Swapping side chains on a nanobody against a Streptomyces DUF1330 protein

The target was the DUF1330 domain-containing protein from Streptomyces sp. GMY02, possibly a single domain of it: MNAYVIAESRILDSESGALARYVEIALPSISRYDGRVIASGGSPEVAEGHWEPDVTFAVVEFPAMDRAREWYHSGEYAGALEIARTEMNRCLVFSEGYPANI

The starting nanobody binder, numbered sequentially rather than by an antibody scheme, was: QVQLQESGGGLVEAGGSLRLSCLGSGLILSRYLVGWFRQAPGKEREFVASIRPRTDKTNYADSVKGRFTISRDNAKNTVYLQMSSLKPEDTAVYYCAGHLSVLSLVWGQGTQVTVSS

Predicted complex (target, then binder):
């Protein structure tokens, strides 16, 4: 069953260089663990309610929950995780996929 | 299609000035954190300057503070880098980058700046 990493991030008063380094580390690390970015938006269309203008989001699909956890704790992601901890105010969660045969 | 296109590079003598432009297509640049970067041959790409959406707060690398100014013209969907007091060490390909989201970074093709002594 696929697993999903869902994150919303407020980018703090960091410079563009730190964020560029985050992307350069994070994207290859996701690929290495068979992850696929399926949505990433800084300007979602609001159909209802309120969305903070400075909050961006990502949805990354992994083939299994254990694989998503391995990625998050991996050496390949570690440098990006340190940047996220200092340059972002982020909520990141893991979720199982919706069962197709319910 | 989302694209960034740099222009305004060229050859200039030390002490001179250039203005680089980053034109956005398929995106509204004022909504995003936009940065300028540069890469000299055989060196890693380095941060130069950035401008935030909404507040227009700017940040600069120490090596360019007081000499370079980043700005935005929303009517033209363009971000500028005004470079003054240019030095041979500023010679590089200059890239514009747009941070569409935390995982979505768009780069331009680059424009060459050469500063002769």

Every structure and every verdict on binding here came from computation, not measurement.

The first trial swapped the binder's leucine 33 to valine and glycine 35 to asparagine, which was predicted to weaken binding greatly. Both lay in CDR1, the first binding loop, where Leu33 had rested against Ser16 in a target helix and Gly35 had grazed it. The variant could not be placed reliably. Glycine has no side chain, so asparagine may have crowded that spot. The starting sequence remained the working design.

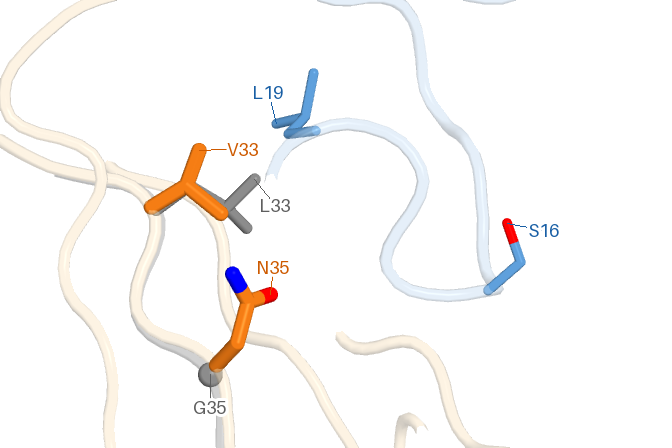
Leucine 33 to valine and glycine 35 to asparagine near target Ser16 and Leu19, with old side chains gray, new ones orange and target residues blue. Here and below, any dashes link polar atoms that lie close in one sampled model; some don't hold up in repeat predictions, and the text doesn't count them.

Trial 2, asparagine 59 to leucine in CDR2 and valine 102 to proline in CDR3, was predicted to diminish binding. Leu59 leaned on target Glu15, which asparagine had only brushed. Pro102 kept valine's contacts with target Tyr22, Thr56 and Met88 and added Ser9, but binder Ser50 and Ser101 lost their packing against target Ser16 and Gly41, respectively. A greasy leucine may have been a poor neighbor for charged glutamate.

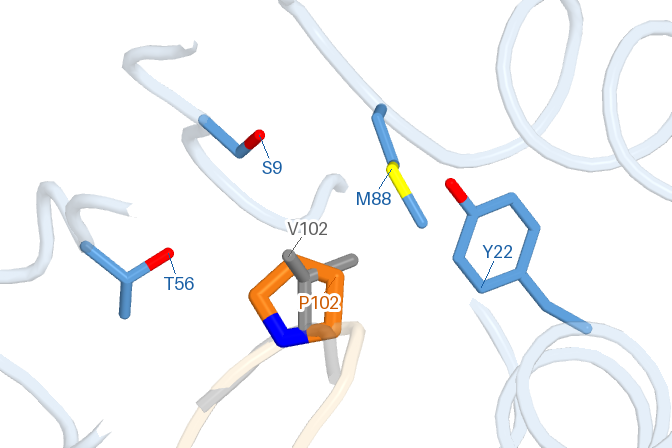
Valine 102 to proline, with target Ser9, Tyr22, Thr56 and Met88.

Combining glycine 35 to asparagine with valine 102 to proline in trial 3 was predicted to weaken binding sharply. Asn35 merely skimmed target Ser16, while binder Phe37 and Ser50 stopped packing against that serine and His99 lost its hydrogen bond to it. Pro102 retained only target Thr56. The added bulk at 35 may have pushed the helix out of place.

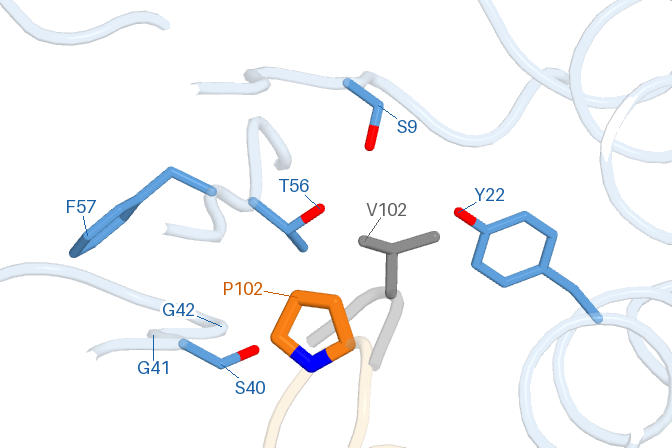
Valine 102 to proline, with target residues including Ser9, Tyr22 and Thr56.

Trial 4 changed arginine 54 to glycine and histidine 99 to phenylalanine, and was predicted to diminish binding severely. In CDR2, Arg54 had lain against target Pro53 and formed a salt bridge, a pairing of opposite charges, with target Asp54. In CDR3, His99 had hydrogen-bonded to target Ser16 and touched Leu19 and Ala20. Neither replacement could supply those polar interactions, and no dependable pose emerged.

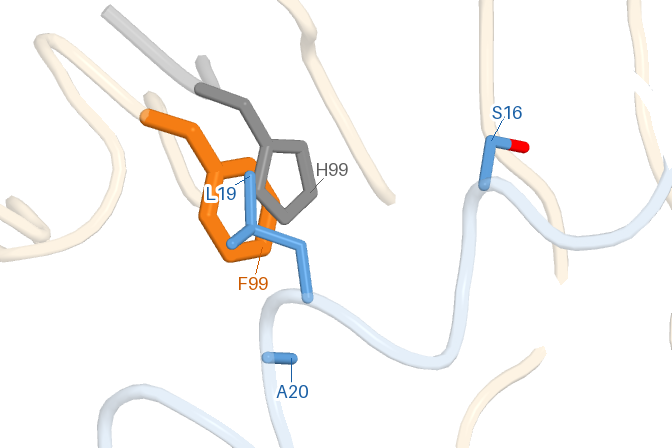
Histidine 99 to phenylalanine, with target Ser16, Leu19 and Ala20.

In trial 5, tyrosine 32 to arginine and leucine 33 to arginine were predicted to weaken binding. Arg32 lost tyrosine's faint contact with target Ser43, and Arg33 only brushed Ile11, Ser16 and Leu19. Binder Ser50 gained a hydrogen bond to target Ser16, but His99 lost its own, and Arg52 lost one to the target's Leu12 backbone. A long, charged side chain probably fitted these uncharged surroundings poorly.

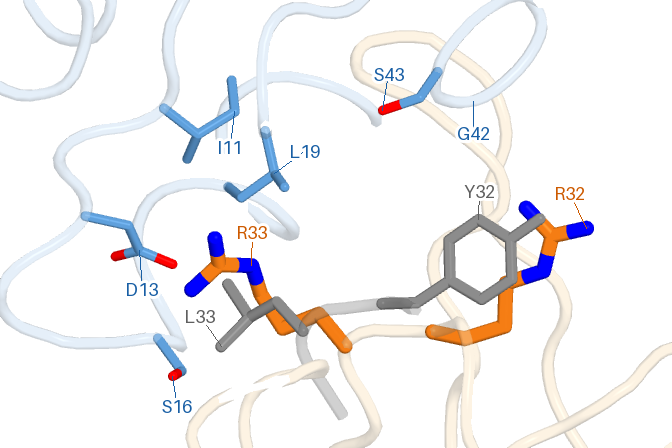
Tyrosine 32 to arginine and leucine 33 to arginine, with target residues including Ile11, Ser16, Leu19 and Ser43.

Serine 50 to aspartate and arginine 52 to tyrosine, both in CDR2, made up trial 6 and were predicted to diminish binding greatly. Ser50 had sat against target Ser16, and Arg52 had hydrogen-bonded to the backbone of Ile11 and Leu12 in a target loop. The variant's position was uncertain. That loop also carried Asp13 and Glu15, so trading positive charge for negative nearby plausibly brought repulsion.

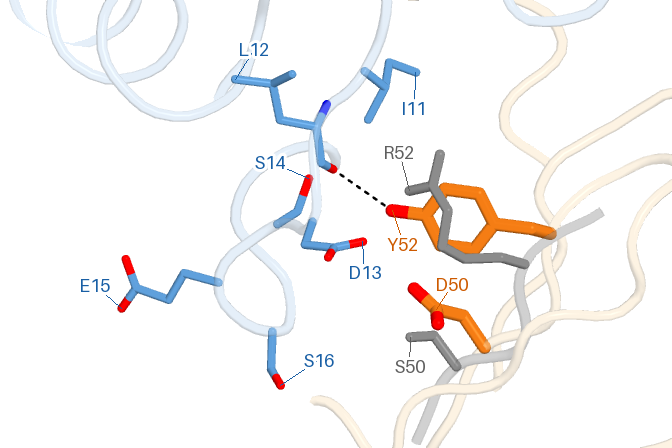
Serine 50 to aspartate and arginine 52 to tyrosine, with the target stretch from Ile11 to Ser16.

Trial 7 swapped arginine 52 to leucine and arginine 54 to tyrosine, and was predicted to weaken binding markedly. Again no trustworthy complex emerged. A leucine side chain could not donate Arg52's hydrogen bonds to the target backbone, and neutral tyrosine could not form a salt bridge with target Asp54. Either loss might have been responsible.

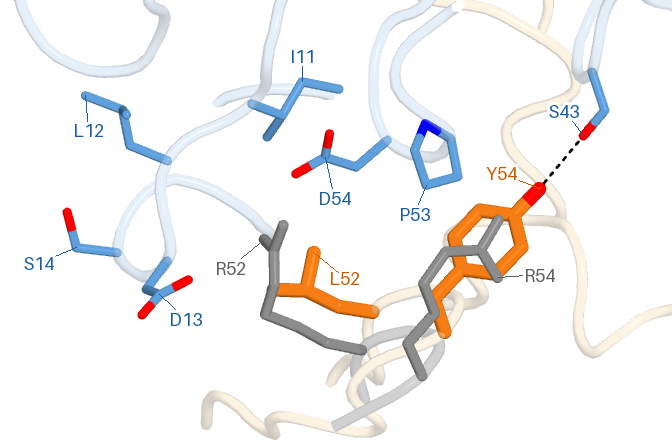
Arginine 52 to leucine and arginine 54 to tyrosine, with target residues including Ile11, Leu12, Asp13 and Asp54.

Together, threonine 55 to serine and histidine 99 to phenylalanine were predicted to diminish binding in trial 8. Position 55 in CDR2 made no lasting target contact either way. Phe99 still met target Leu19 and Ala20 but left Ser16, as did binder Phe37 and Ser50. New packing elsewhere, including binder Leu103 against target Ile30, did not compensate. This suggested that histidine's polar ring did something a purely hydrophobic ring could not.

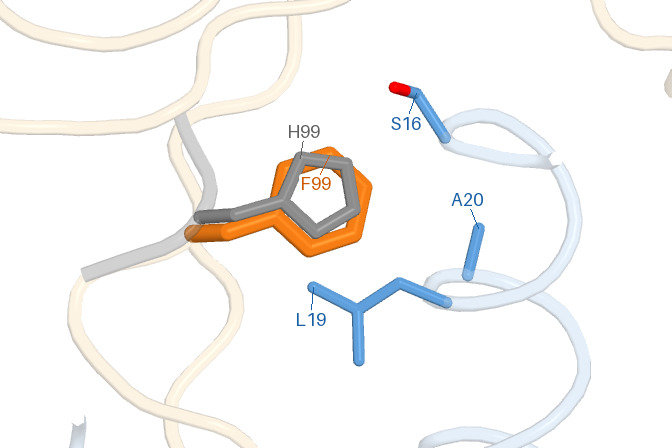
Histidine 99 to phenylalanine, beside target Ser16, Leu19 and Ala20.

Trial 9 paired arginine 31 to histidine with leucine 33 to phenylalanine in CDR1, and was predicted to weaken binding. His31 lost arginine's glancing contact with target Ser43. Phe33 stayed against target Ser16, and binder Arg52 gained a salt bridge to Asp13, but binder Phe37 and His99 both let go of Ser16. The larger ring may have displaced its neighbors.

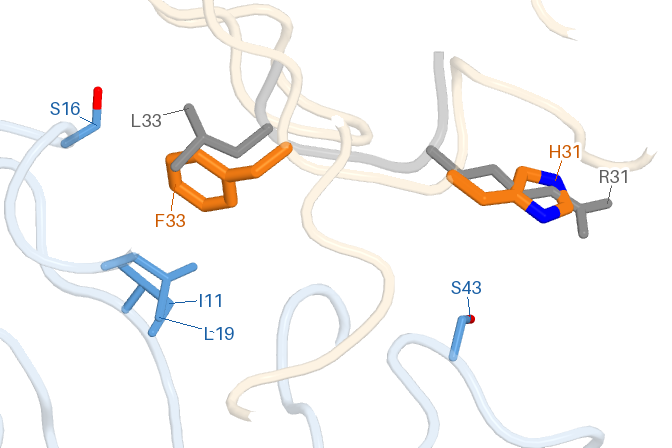
Arginine 31 to histidine and leucine 33 to phenylalanine, with target Ile11, Ser16, Leu19 and Ser43.

In trial 10, serine 50 to leucine with valine 102 to leucine was predicted to diminish binding steeply. No convincing pose was found. Both swaps enlarged side chains already in contact, Ser50 with target Ser16 and Val102 with target Tyr22, Thr56 and Met88, so crowding at either site was possible.

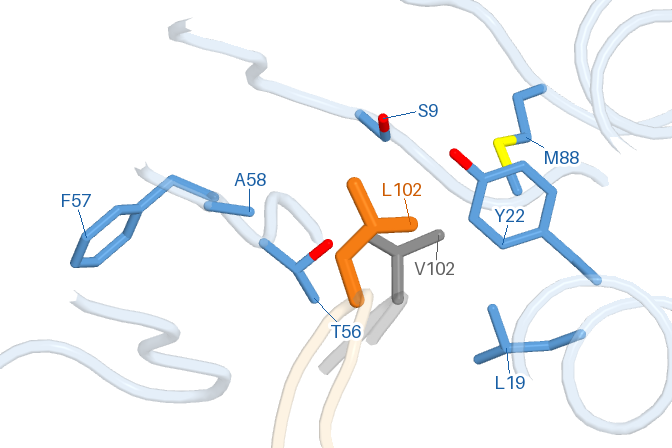
Valine 102 to leucine, with target residues including Tyr22, Thr56 and Met88.

Arginine 54 to glutamate and lysine 57 to histidine, the CDR2 swaps of trial 11, were predicted to weaken binding greatly. Glu54 lost the salt bridge to target Asp54, whose charge it now shared, and scarcely reached target Pro53. His57, mostly uncharged at neutral pH, lost lysine's salt bridge to target Asp13. Binder Arg52 took up that pairing, but the outcome still suggested that these acidic loops favored more positive charge.

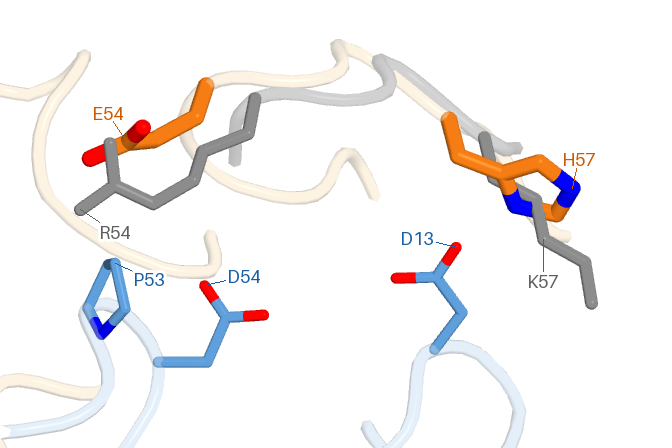
Arginine 54 to glutamate and lysine 57 to histidine, with target Asp13, Pro53 and Asp54.

Trial 12 changed asparagine 59 to histidine and leucine 103 to phenylalanine, and was predicted to diminish binding substantially. His59 only grazed target Asp13. In CDR3, Phe103 kept leucine's hydrophobic contacts with target Leu27, Val37 and Ala58 and added Tyr22, Ile30 and Val60, while binder Val102 lost target Thr56 and Ser50 lost Ser16. The ring may have strained the fit, though the contacts did not clearly explain so large a drop.

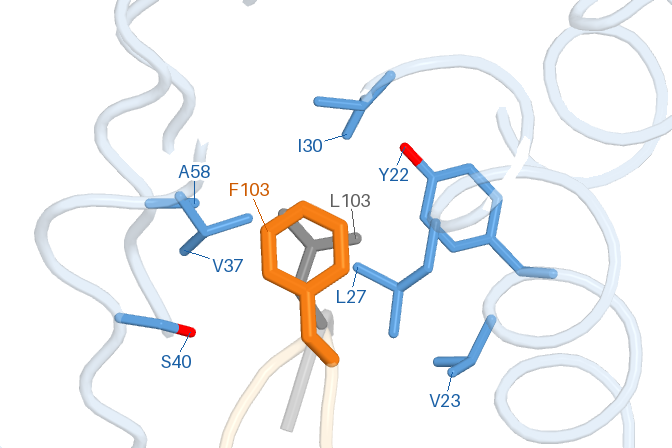
Leucine 103 to phenylalanine, with target residues including Tyr22, Leu27, Ile30, Val37 and Ala58.

For trial 13, tyrosine 32 to phenylalanine and serine 101 to tyrosine were predicted to weaken binding severely. The variant could not be positioned with any certainty. Tyr32 had hardly engaged the target, whereas Ser101 in CDR3 had hydrogen-bonded to target Ser40 and nestled against Gly41. A bulky ring so close to that loop was the likelier problem.

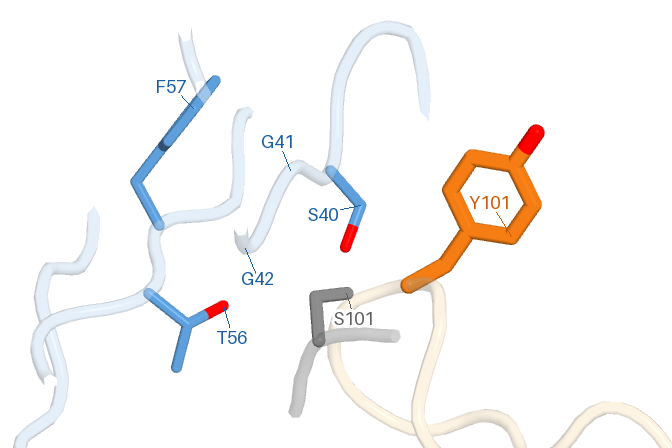
Serine 101 to tyrosine, laid onto the earlier design's pose, with target residues including Ser40, Gly41 and Thr56.

Trial 14, arginine 31 to isoleucine and valine 102 to tryptophan, was predicted to diminish binding greatly. Ile31 made no stable target contact. Trp102 gave up target Met88, kept Tyr22 and Thr56, and spread to Ala7, Ser9, Phe57 and Ala58, with hydrogen bonds involving Ala7 and Thr56. Binder Ser50 slipped off target Ser16. These contacts did not account for the result, a reminder that touching more need not mean fitting better.

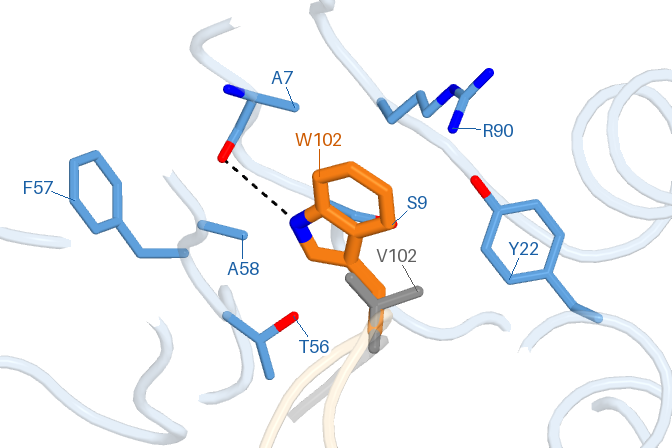
Valine 102 to tryptophan, with target residues including Ala7, Ser9, Tyr22 and Thr56.

Swapping leucine 33 to histidine and lysine 57 to histidine in trial 15 was predicted to weaken binding sharply. The binding pose was left unresolved. A polar ring replaced the leucine beside target Ser16, and the lysine that had paired with target Asp13 was gone, so both fit and charge may have suffered.

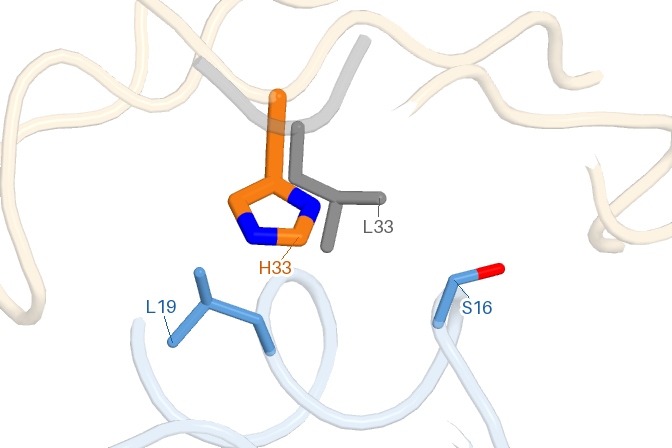
Leucine 33 to histidine, with target Ser16 and Leu19.

Trial 16 joined tyrosine 32 to leucine with valine 102 to proline, and was predicted to boost binding. Leu32 had no persistent target contact. Pro102 held target Tyr22 and Met88 and exchanged Thr56 for Ser9 and Ile11. Binder Arg52 moved its backbone hydrogen bonding to target Asp13, and Asn59 gained a hydrogen bond to Glu15, although Ser50 left target Ser16 and His99 left Ala20. Proline's compact, rigid ring may have steadied CDR3, but it had also appeared in the unfavorable trials 2 and 3, so the credit belonged to the pair. Both swaps entered the working design.

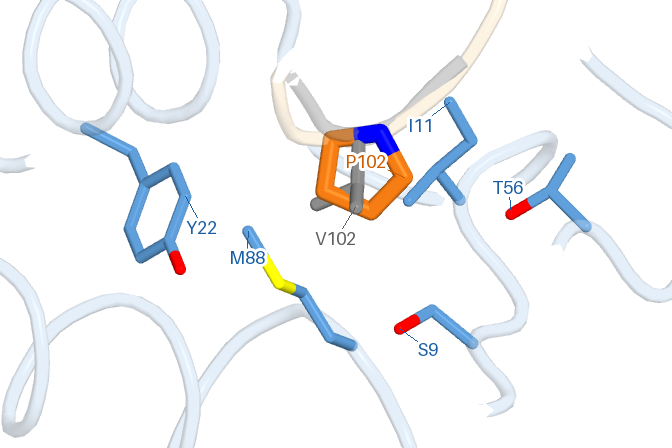
Valine 102 to proline, with target Ser9, Ile11, Tyr22, Thr56 and Met88.

On that background, trial 17 swapped glycine 35 to asparagine and histidine 99 to threonine, which was predicted to diminish binding greatly. No reliable pose resulted. Threonine was perhaps too short to reproduce histidine's hydrogen bond to target Ser16 and its packing against Leu19. Asn35 had now accompanied a large predicted loss with three different partners, strengthening the suspicion that it crowded the site.

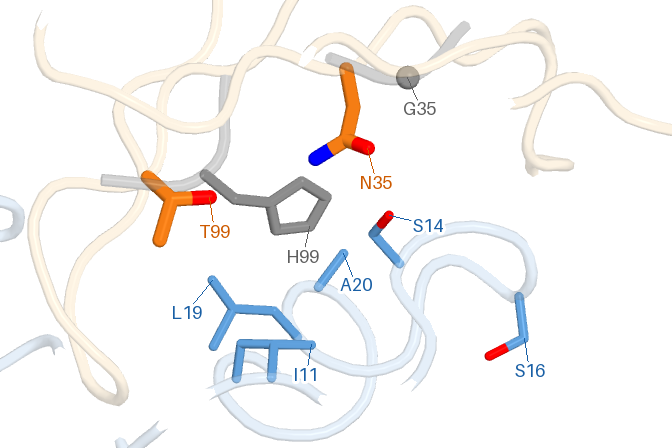
Glycine 35 to asparagine and histidine 99 to threonine, with target residues including Ser16, Leu19 and Ala20.

In trial 18, serine 104 to threonine and leucine 105 to isoleucine, both in CDR3, were predicted to strengthen binding. Thr104 kept serine's hydrogen bond to the backbone of target Ser40 and also bonded to its side chain. Ile105 reached target Val23 as well as Ala20, where leucine in the working design had met only Ala20. Both new residues branch close to the backbone, which may have firmed up the loop while preserving its chemistry. The pair was carried forward.

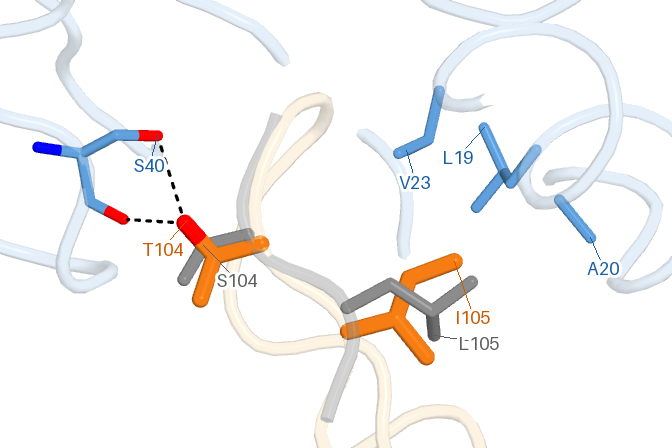
Serine 104 to threonine and leucine 105 to isoleucine, with target Leu19, Ala20, Val23 and Ser40.

Trial 19 changed arginine 31 to asparagine and isoleucine 105 to leucine, and was predicted to weaken binding. Position 31 only brushed target Leu12 before and after, while Leu105 kept Ala20 but lost Val23. This supported a better fit for isoleucine against the target helix, although the lost charge at 31 could also have mattered. The working design stood.

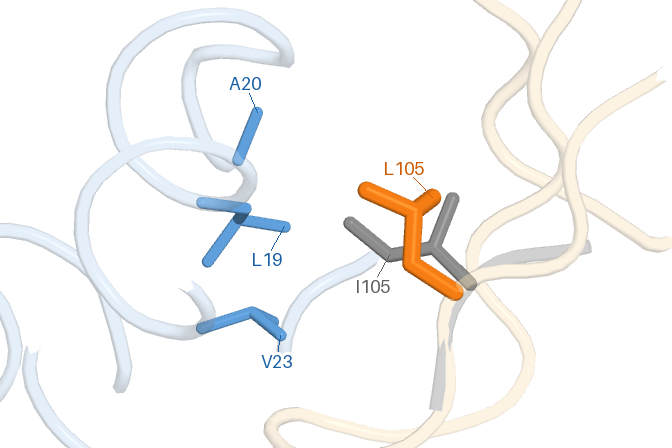
Isoleucine 105 to leucine, with target Leu19, Ala20 and Val23.

The best design overall came from trial 18 and carried tyrosine 32 to leucine, valine 102 to proline, serine 104 to threonine and leucine 105 to isoleucine. Its interface was modelled with confidence, and it was predicted to bind far more strongly than the start.

Its sequence was: QVQLQESGGGLVEAGGSLRLSCLGSGLILSRLLVGWFRQAPGKEREFVASIRPRTDKTNYADSVKGRFTISRDNAKNTVYLQMSSLKPEDTAVYYCAGHLSPLTIVWGQGTQVTVSS

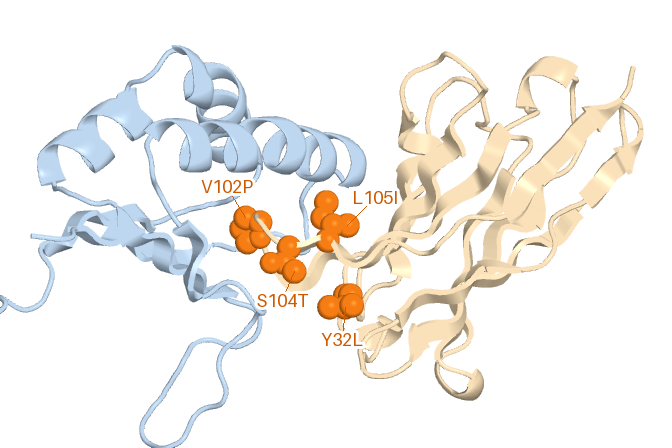
The whole final complex, with the target pale blue, the binder pale orange and side chains that differ from the start as orange spheres.

The predictions favored a binder that cradled target Ser16 and its helix with Leu33, framework Phe37 and Phe47, and a hydrogen-bonding His99, while leaving Gly35 and Ser50 small. Facing the target's acidic residues, they favored positive charge: Arg52 at Asp13, Arg54 at Asp54 and framework Arg45 at Glu24, with polar Asn59 at Glu15. Binder Lys57 was retained, though its salt bridge was absent from the final model.

In CDR3, they favored small hydroxyl-bearing residues at 101 and 104 for target Ser40, and modest hydrophobic ones between and beside them: Pro102 at target Ser9, Ile11, Tyr22 and Met88, Leu103 at Tyr22, Leu27, Ile30 and Val37, and Ile105 at Ala20 and Val23. Because swaps came in pairs, these preferences were inferences. Taken together, the predictions argued against crowding target Ser16, replacing binder His99, stripping positive charge from CDR2, or putting large aromatic rings at binder positions 101 to 103.